Nanobody variants against Sulfobacillus 6-phosphogluconolactonase

Target, 6-phosphogluconolactonase from Sulfobacillus: MSDPILHVGPTTPDTIHDLAQWLCQEAELAIRDRGRFLLALSGGSTPRQLYTLLAEPSWQQRLDWAHTLVFFSDERDVPPTHPDSNFKMASDALLSHLNPVPQAIYRWHTEYSPAMALADYRHHLTLDNTLPVPPTLDVVLLGLGPEGHTASLFPDRPVLDSEDIVSHTYVPTHNSWRYTFTLPLLNASRHIAFLVTGSEKQEIIDQIFTHQAAVPASMIHPVPGDVHWFLDSASAQRLNPNILPS

Starting nanobody: EVQLVESGGGVVQPGGSLRLSCAASGFQFSRYAMYWYRQAAGIERELIASIFEGTTTYYVDSVKGRFTISRDNSENTMYLQMNSLRAEDTGLYYCAKSRVLIASWDVPMGVVGYWGQGTLVTVSS

This is the structural model for those sequences.
């Protein structure tokens, strides 16, 4: 188990630029070594800025989308055209602008029954692999909530004990059902990339790194994979070596 | 097992110099931010200098221009050259290691995860 790797930019745009550059480098390595790049996207306003950057003409050509398979680490249980859909946001910001198109785009089929939607997504995650279960994604993009949730893995929820690679779970604090990657799938990934910006995140970042808080995001320990944290100075403000852990 | 062993402390007169060393083992030394802290009697430990992968360094104002942090990755050793020592520099000096890897940023950050035992520096006439 390797220590987490911090990438801290002075501003949100700097941090997004650095993540975009890192992502293109990992895609090149994955495609060179394994013939394809398996990428899971997240929702949120900061990832939308990343997607907007990657959609720019000069950035599109820096990532070989024709050898990239796109997944979603979580999704709201709403139609794919709904304003709350992570697929809708990512499509509007990035996927609909790509030329060439990705090799595959695997959205959650939220119009199916939950059992069928889970089976469908599990099929896509496993069908094209001769590899062991759980499958090995190349990069999974994740956010972080103020209580330490990531994807739709919330504190003290039964989904944290799931042995399946995906789950349909209720999130009481948002009164919403979600489809989500689970800890077994996340812990099988090659690279976990947290994108966490803004001063509203400084408390939870301090709790995770300084106080070693036991939250869902801190349960992600891929082996032999690694965990990267892309922060800006605002979200990392309390990670000051002048401040000793209590 | 991570081990950090400080050496080079001693008694020196005001205006004198000392060079502290921190021998590190049990981790990939060149990849981690390293720190010097000091603790005067009755005071909490304070950061005095940081060194990151590459040549990026940071100093608190009270030591800028007098102290120099450096590292030798081939010997897994960090140093603190202390010049123009003052009575207020007296204290126990600790080597410390970050618990995280810090990739490419020029800011003094990280989370201290490991400490040495300390080496005593006494500045007195």
């Amino acid at each position: 188990m390797s220590d987490p790797i911090l990438h801290v930019g002075p501003t949100t745009p700097d941090t997004i630029h650095d993540l975009a550059q890192w992502l293109c480098q990992e895609a090149e390595l994955a495609i060179r070594d394994r013939g394809r790049f398996l990428l899971a996207l997240s929702g949120g306003s900061t990832p939308r800025q990343l997607y907007t950057l990657l959609a720019e003409p000069s950035w599109q050509q820096r990532l070989d989308w024709a050898h990239t398979l796109v997944f979603f680490s979580d999704e709201r249980d709403v139609p794919p055209t709904h304003p709350d859909s992570n697929f809708k946001m990512a499509s509007d910001a990035l996927l609909s602008h790509l030329n060439p198109v990705p090799q595959a785009i695997y959205r959650w089929h939220t119009e199916y029954s939950p059992a069928m939607a889970l089976a469908d997504y599990r099929h896509h995650l496993t069908l094209d692999n001769t590899l062991p279960v759980p499958p090995t994604l190349d990069v999974v993009l994740l956010g972080l909530g103020p209580e330490g949730h990531t994807a739709s893995l919330f504190p003290d929820r039964p989904v944290l004990d799931s042995e399946d690679i995906v789950s349909h779970t209720y999130v009481p604090t948002h009164n919403s059902w979600r489809y989500t990657f689970t800890l077994p799938l996340l812990n099988a990934s090659r690279h976990i990339a947290f994108l966490v910006t803004g001063s509203e995140k400084q408390e939870i970042i301090d709790q995770i790194f300084t106080h070693q808080a036991a939250v869902p995001a801190s349960m992600i320990h891929p082996v032999p994979g690694d965990v990267h944290w892309f922060l800006d100075s605002a979200s990392a403000q309390r990670l000051n070596p002048n401040i000793l852990p209590s | 097992e991570v081990q950090l062993v400080e050496s080079g402390g001693g008694v020196v007169q005001p205006g004198g110099s000392l060079r502290l060393s921190c021998a590190a083992s049990g981790f990939q030394f060149s990849r981690y931010a390293m720190y010097w802290y000091r603790q005067a009697a009755g005071i909490e430990r304070e950061l005095i200098a940081s060194i990151f992968e590459g040549t990026t360094t940071y100093y608190v104002d009270s030591v800028k221009g007098r102290f120099t942090i450096s590292r030798d990755n081939s010997e897994n050793t960090m140093y603190l050259q202390m010049n123009s020592l003052r009575a207020e520099d007296t204290g126990l000096y600790y080597c410390a290691k970050s618990r995280v890897l810090i990739a490419s940023w020029d800011v003094p950050m990280g989370v201290v995860g490991y400490w040495g035992q300390g080496t005593l520096v006494t500045v007195s006439s």

The site includes a target strand running from I5 to G9, helix residue F209, and a loop around P241. The binder's CDR3 pairs with the strand through backbone hydrogen bonds, while its framework residues Y37, L47 and W115 meet the loop. Numbering is sequential along each chain and follows no antibody scheme.

All structures and binding effects here are computed predictions, not laboratory measurements. Each variant is built on the current lead, the best design so far, beginning with the starting nanobody.

Q: Would I102Y hurt how this binder sticks to the target?

A: Yes, it is predicted to hurt. In CDR3, I102 only grazes target L6, yet with tyrosine there the binder has no reliable placement. The larger ring may fit poorly beside the strand, though so light a contact explains little. The starting design remains the current lead.

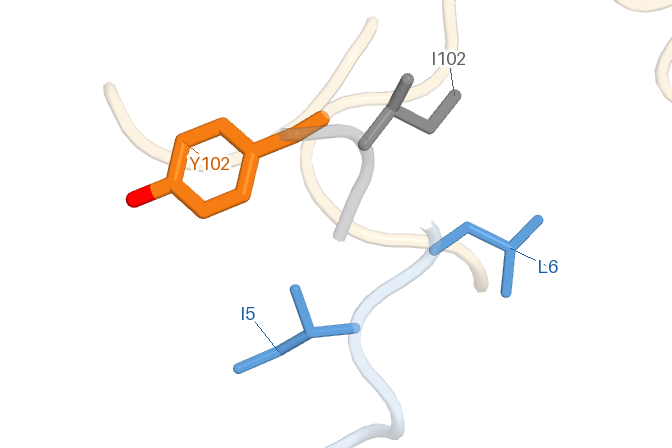
I102Y laid onto the earlier pose near target I5 and L6, with the old side chain gray, the new one orange and target residues blue. Here and below, any dashes link polar atoms that lie close in one sampled model; only those that persist from model to model count as bonds in the text.

Q: Would swapping the current lead for the M109V variant improve binding?

A: Yes, a large predicted improvement. CDR3 residue M109 rests against target V8 and A236. Valine keeps the V8 contact and gives up A236, while binder framework residue R45 gains contact with target L244. A compact, less flexible hydrophobic side chain may let the binder settle more closely. M109V is carried forward.

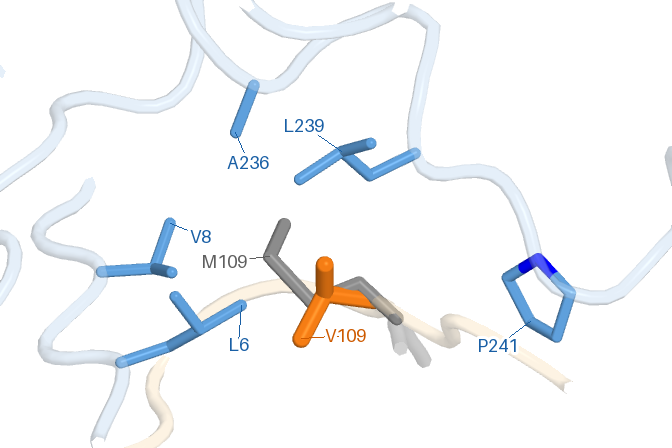
M109V among target L6, V8, A236, L239 and P241.

Q: How does L101Y+V109T compare with the current lead?

A: It probably underperforms by a wide margin. Binder L101 lies against target I5 and forms backbone hydrogen bonds with target P4 and L6, while binder V109 touches target V8. The variant has no dependable bound structure. Threonine brings a hydroxyl into a hydrophobic contact and tyrosine adds bulk beside the strand, so either could be responsible. Neither is kept.

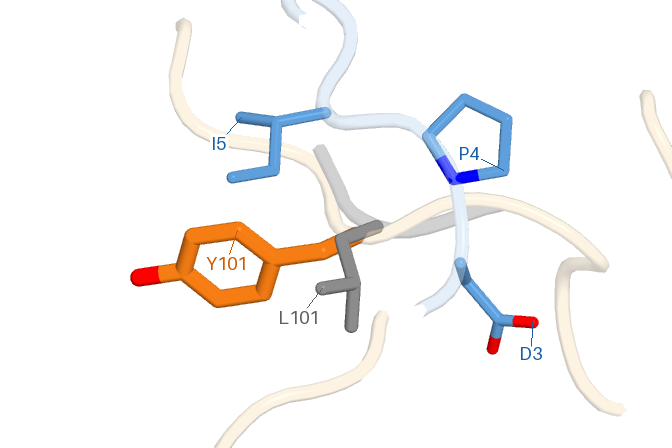
L101Y beside target D3, P4 and I5.

Q: Could you tell me whether Y32Q+L101V is likely to hurt the interaction?

A: Yes, it is predicted to hurt badly. Y32 in CDR1 both packs against and hydrogen-bonds to target D3, next to where binder L101 pairs with the strand. How the variant would sit is uncertain. Glutamine lacks the ring's flat surface and valine has less reach toward target I5, which together may loosen this end of the interface. The current lead stands.

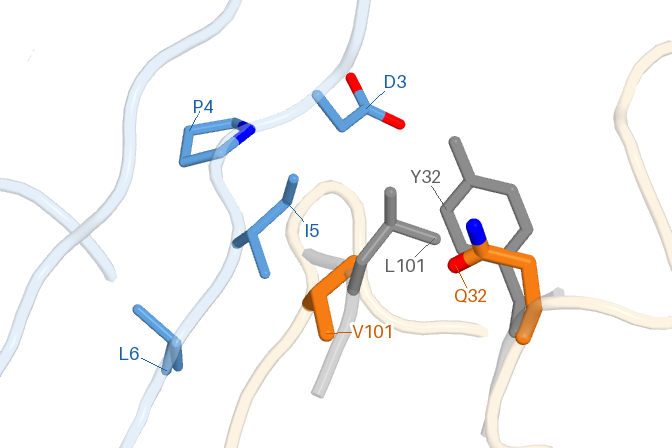
Y32Q+L101V laid onto the earlier pose, with target D3, P4, I5 and L6.

Q: Is R99K+L101E a stronger binder, a weaker binder, or no change?

A: A much weaker binder, by prediction. CDR3 residue R99 hydrogen-bonds to the backbone of target F209 and leans on target F209 and Q212. No convincing arrangement emerges for the variant. The shorter lysine may miss that bond, and glutamate in place of binder L101 may be repelled by target D3. Both mutations are dropped.

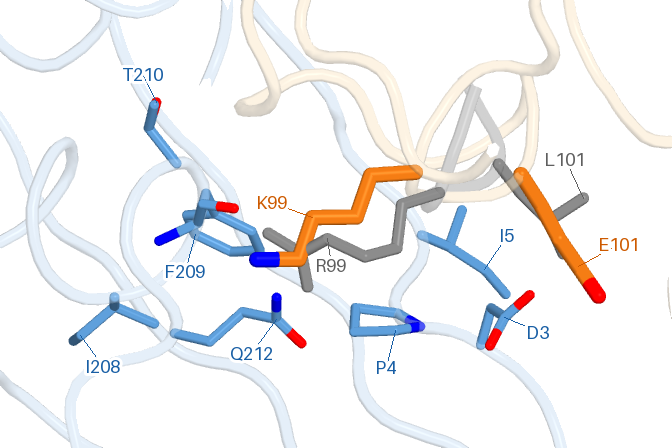
R99K+L101E laid onto the earlier pose, with target D3, I5, F209 and Q212.

Q: Would F29L+W105D hurt the binder's hold on the target?

A: Yes, a large loss is predicted. F29 in CDR1 has no consistent target contact, and W105 in CDR3 just brushes target V8. These contacts do not explain the result, and the variant cannot be placed with confidence. Losing aromatic bulk could alter the shape of either binder loop. The current lead is unchanged.

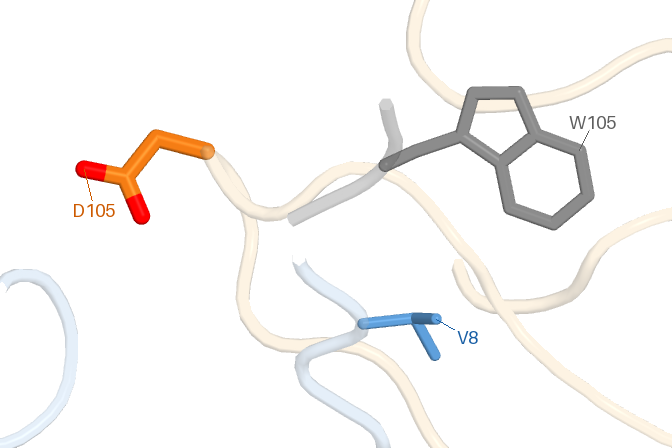
W105D laid onto the earlier pose beside target V8.

Q: Would replacing the current lead with the L101R+A103R variant improve binding?

A: Yes, a large improvement is expected. Binder R101 retains leucine's backbone bonds to target P4 and L6 and its contact with I5. Binder R103 loses alanine's contact with target H7, but its backbone now bonds to target V8 as well as L6.

Nearby, binder W105 takes over from binder S104 in backbone bonding to target V8, and it gains contact with target P10. Binder Y37 settles against target P241, while binder R99 and V100 stop packing against target F209. Better strand pairing may explain the gain, perhaps helped by positive charge near an acidic stretch of the target, although neither arginine shows a salt bridge. Both mutations are carried forward, and neither can be credited alone.

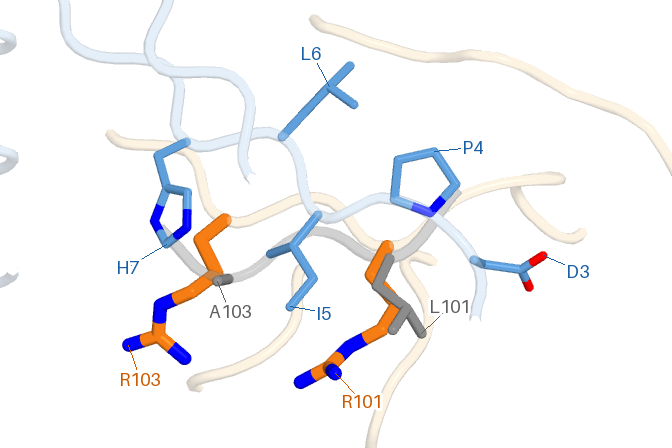
L101R+A103R along target D3, P4, I5, L6 and H7.

Q: How does R101G+R103Y measure up against the current lead?

A: It probably falls far short. Both arginines pair through their backbones with the target strand, and without them the binding position is unresolved. Glycine can make the same bonds in principle, but its flexibility may make the pairing costlier. Tyrosine's share cannot be separated out. The arginines stay.

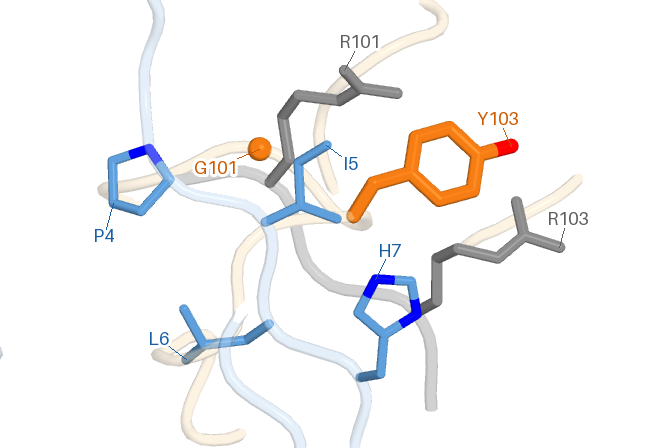
R101G+R103Y laid onto the earlier pose, with target P4, I5, L6 and H7.

Q: Could you say whether Y32R+V109M is likely to harm the interaction?

A: Yes, severe harm is predicted. Binder Y32 holds target D3, and binder V109 now nestles against target V8 and L239. The variant yields no trustworthy complex. Restoring methionine reverses an earlier large gain, making it a plausible cause. Arginine might attract target D3 but gives up tyrosine's ring, and its own effect is unknown. Neither mutation is kept.

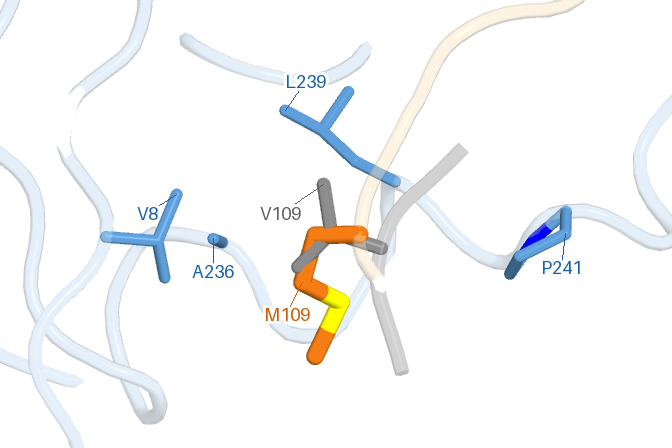
V109M among target V8, A236, L239 and P241.

Q: Which bin fits R103Y+W105Y: stronger binder, weaker binder, or no change?

A: Weaker binder, by a large predicted margin. Binder Y103 keeps the backbone bonds to target L6 and V8 and adds packing against I5 and H7. At binder position 105, tyrosine keeps target P10, trades D14 for G9 and D18, and hydrogen-bonds to D18, but loses the backbone bond to V8. That lost bond or the lost positive charge may outweigh the new contacts. The current lead stands.

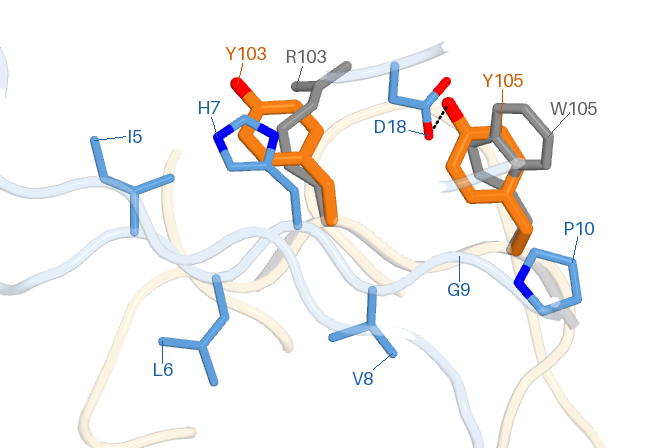
R103Y+W105Y along target I5 through P10, with target D18.

Q: Would R99Y hurt how the binder sticks?

A: Yes, it is predicted to hurt. Binder R99 reaches the backbone of target F209 with a hydrogen bond and rests against target Q212. Tyrosine loses both and only skims target D3. Arginine's long, flexible chain and hydrogen-donating tip seem better suited to this spot, so R99 stays.

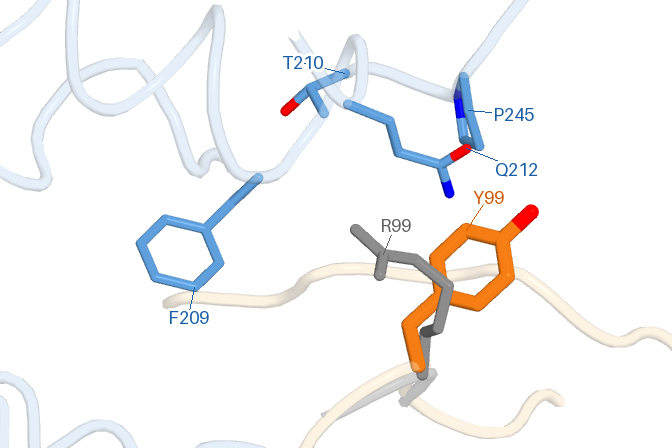
R99Y near target F209, T210, Q212 and P245.

Q: Would trading the current lead for the R101Y variant improve binding?

A: No, it is a large predicted setback. Tyrosine still touches target I5 and keeps the backbone bond to L6, but the bond to P4 disappears. Binder R103 gains contact with target H7, while binder R45 loses target L244. Since leucine and arginine both support the P4 bond, the rigid ring may be prying open this end of the pairing. R101 is retained.

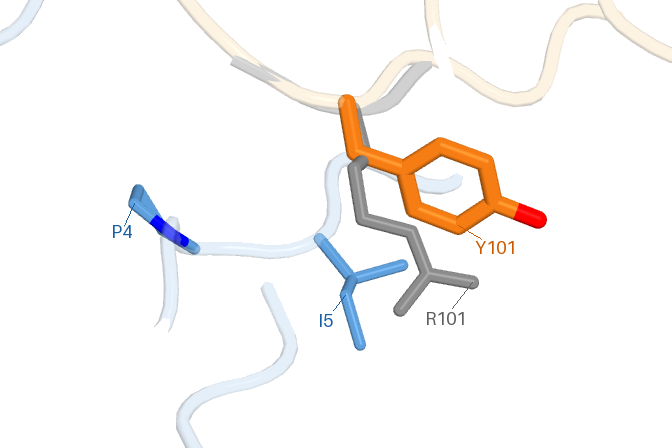
R101Y beside target P4 and I5.

Q: How does Y58N+P108L perform relative to the current lead?

A: It probably underperforms badly. Position 58 in CDR2 makes no lasting target contact with either residue. In CDR3, P108 sits against target P241, whereas leucine merely grazes target L239. Binder Y37 and L47 also lose their packing on the target loop, although binder V100 and R103 pick up target F209 and H7, respectively. Proline may hold CDR3 in a shape that lets the framework reach that loop, but Y58N could contribute too. Both mutations are dropped.

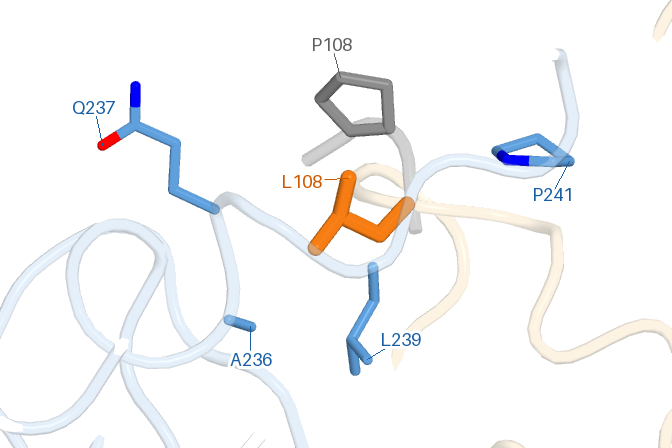
P108L near target A236, Q237, L239 and P241.

Q: Could you let me know whether T55G+W105M is likely to hurt the interaction?

A: No, it is actually predicted to help. Binder M105 preserves tryptophan's backbone bond to target V8 and its contact with P10, and exchanges D14 for G9 and D18. A flexible side chain may follow this surface without straining the strand pairing. Position 55 in CDR2 has no regular target contact before or after, but an indirect effect remains possible. Both mutations are carried forward.

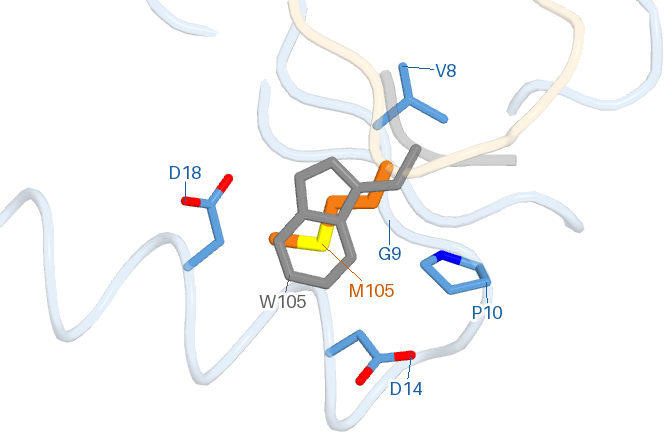
W105M among target V8, G9, P10, D14 and D18.

Q: Where does G110I+V111W belong: stronger binder, weaker binder, or no change?

A: Weaker binder, and the predicted loss is large. In CDR3, G110 makes a backbone hydrogen bond with target L239, and V111 fits against target F209 and L239. The variant finds no credible seat on the target. Both replacements add considerable bulk, which may overcrowd this patch. Neither is kept.

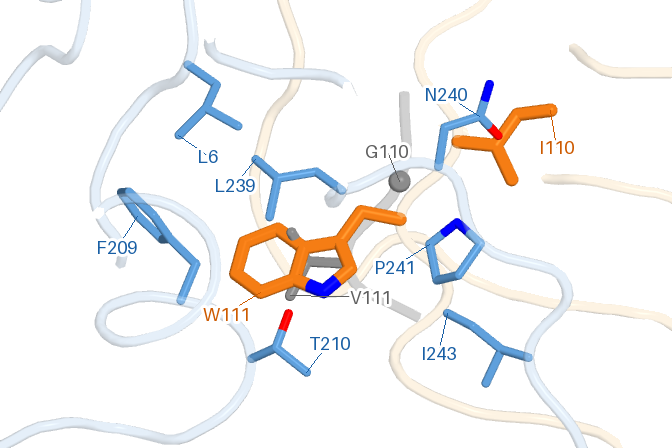
G110I+V111W near target L6, F209, L239, N240 and P241.

The best design overall carries T55G+L101R+A103R+W105M+M109V. It is predicted to bind far better than the start, with a confidently modelled interface.

Final nanobody: EVQLVESGGGVVQPGGSLRLSCAASGFQFSRYAMYWYRQAAGIERELIASIFEGGTTYYVDSVKGRFTISRDNSENTMYLQMNSLRAEDTGLYYCAKSRVRIRSMDVPVGVVGYWGQGTLVTVSS

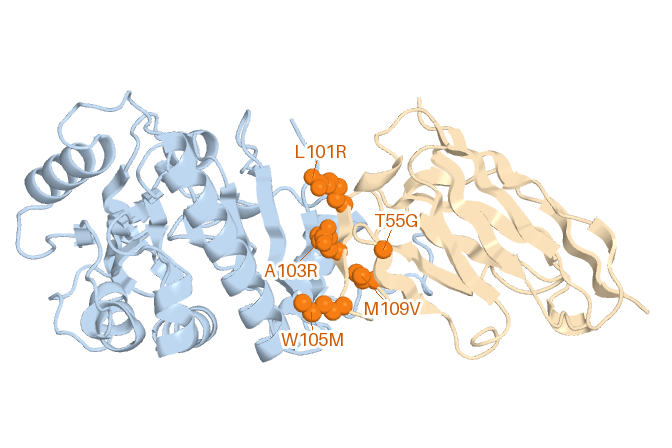
The whole final complex, with the target pale blue, the binder pale orange and side chains that differ from the start as orange spheres.

Against this target, the predictions favor a CDR3 whose backbone pairs with target P4, L6 and V8 through binder positions 101, 103 and 105. Long, flexible side chains do best there: arginine at 101 and 103, and methionine at 105, each introduced alongside another mutation. Compact hydrophobic binder residues cover the neighbouring surface, with I102 on target L6, V109 on target V8 and L239, and V111 on target F209 and L239.

The predictions also favor keeping binder Y32 on target D3 and binder R99 on the backbone of target F209. Binder P108 and G110 meet the target loop from L239 to L244, together with framework residues Y37, R45, L47 and W115. The clearest things to avoid in the binder are tyrosine at 99, 101 or 102 and methionine at 109. Paired mutations argue less directly against tyrosine at 103, aspartate at 105, leucine at 108 and added bulk at 110 and 111.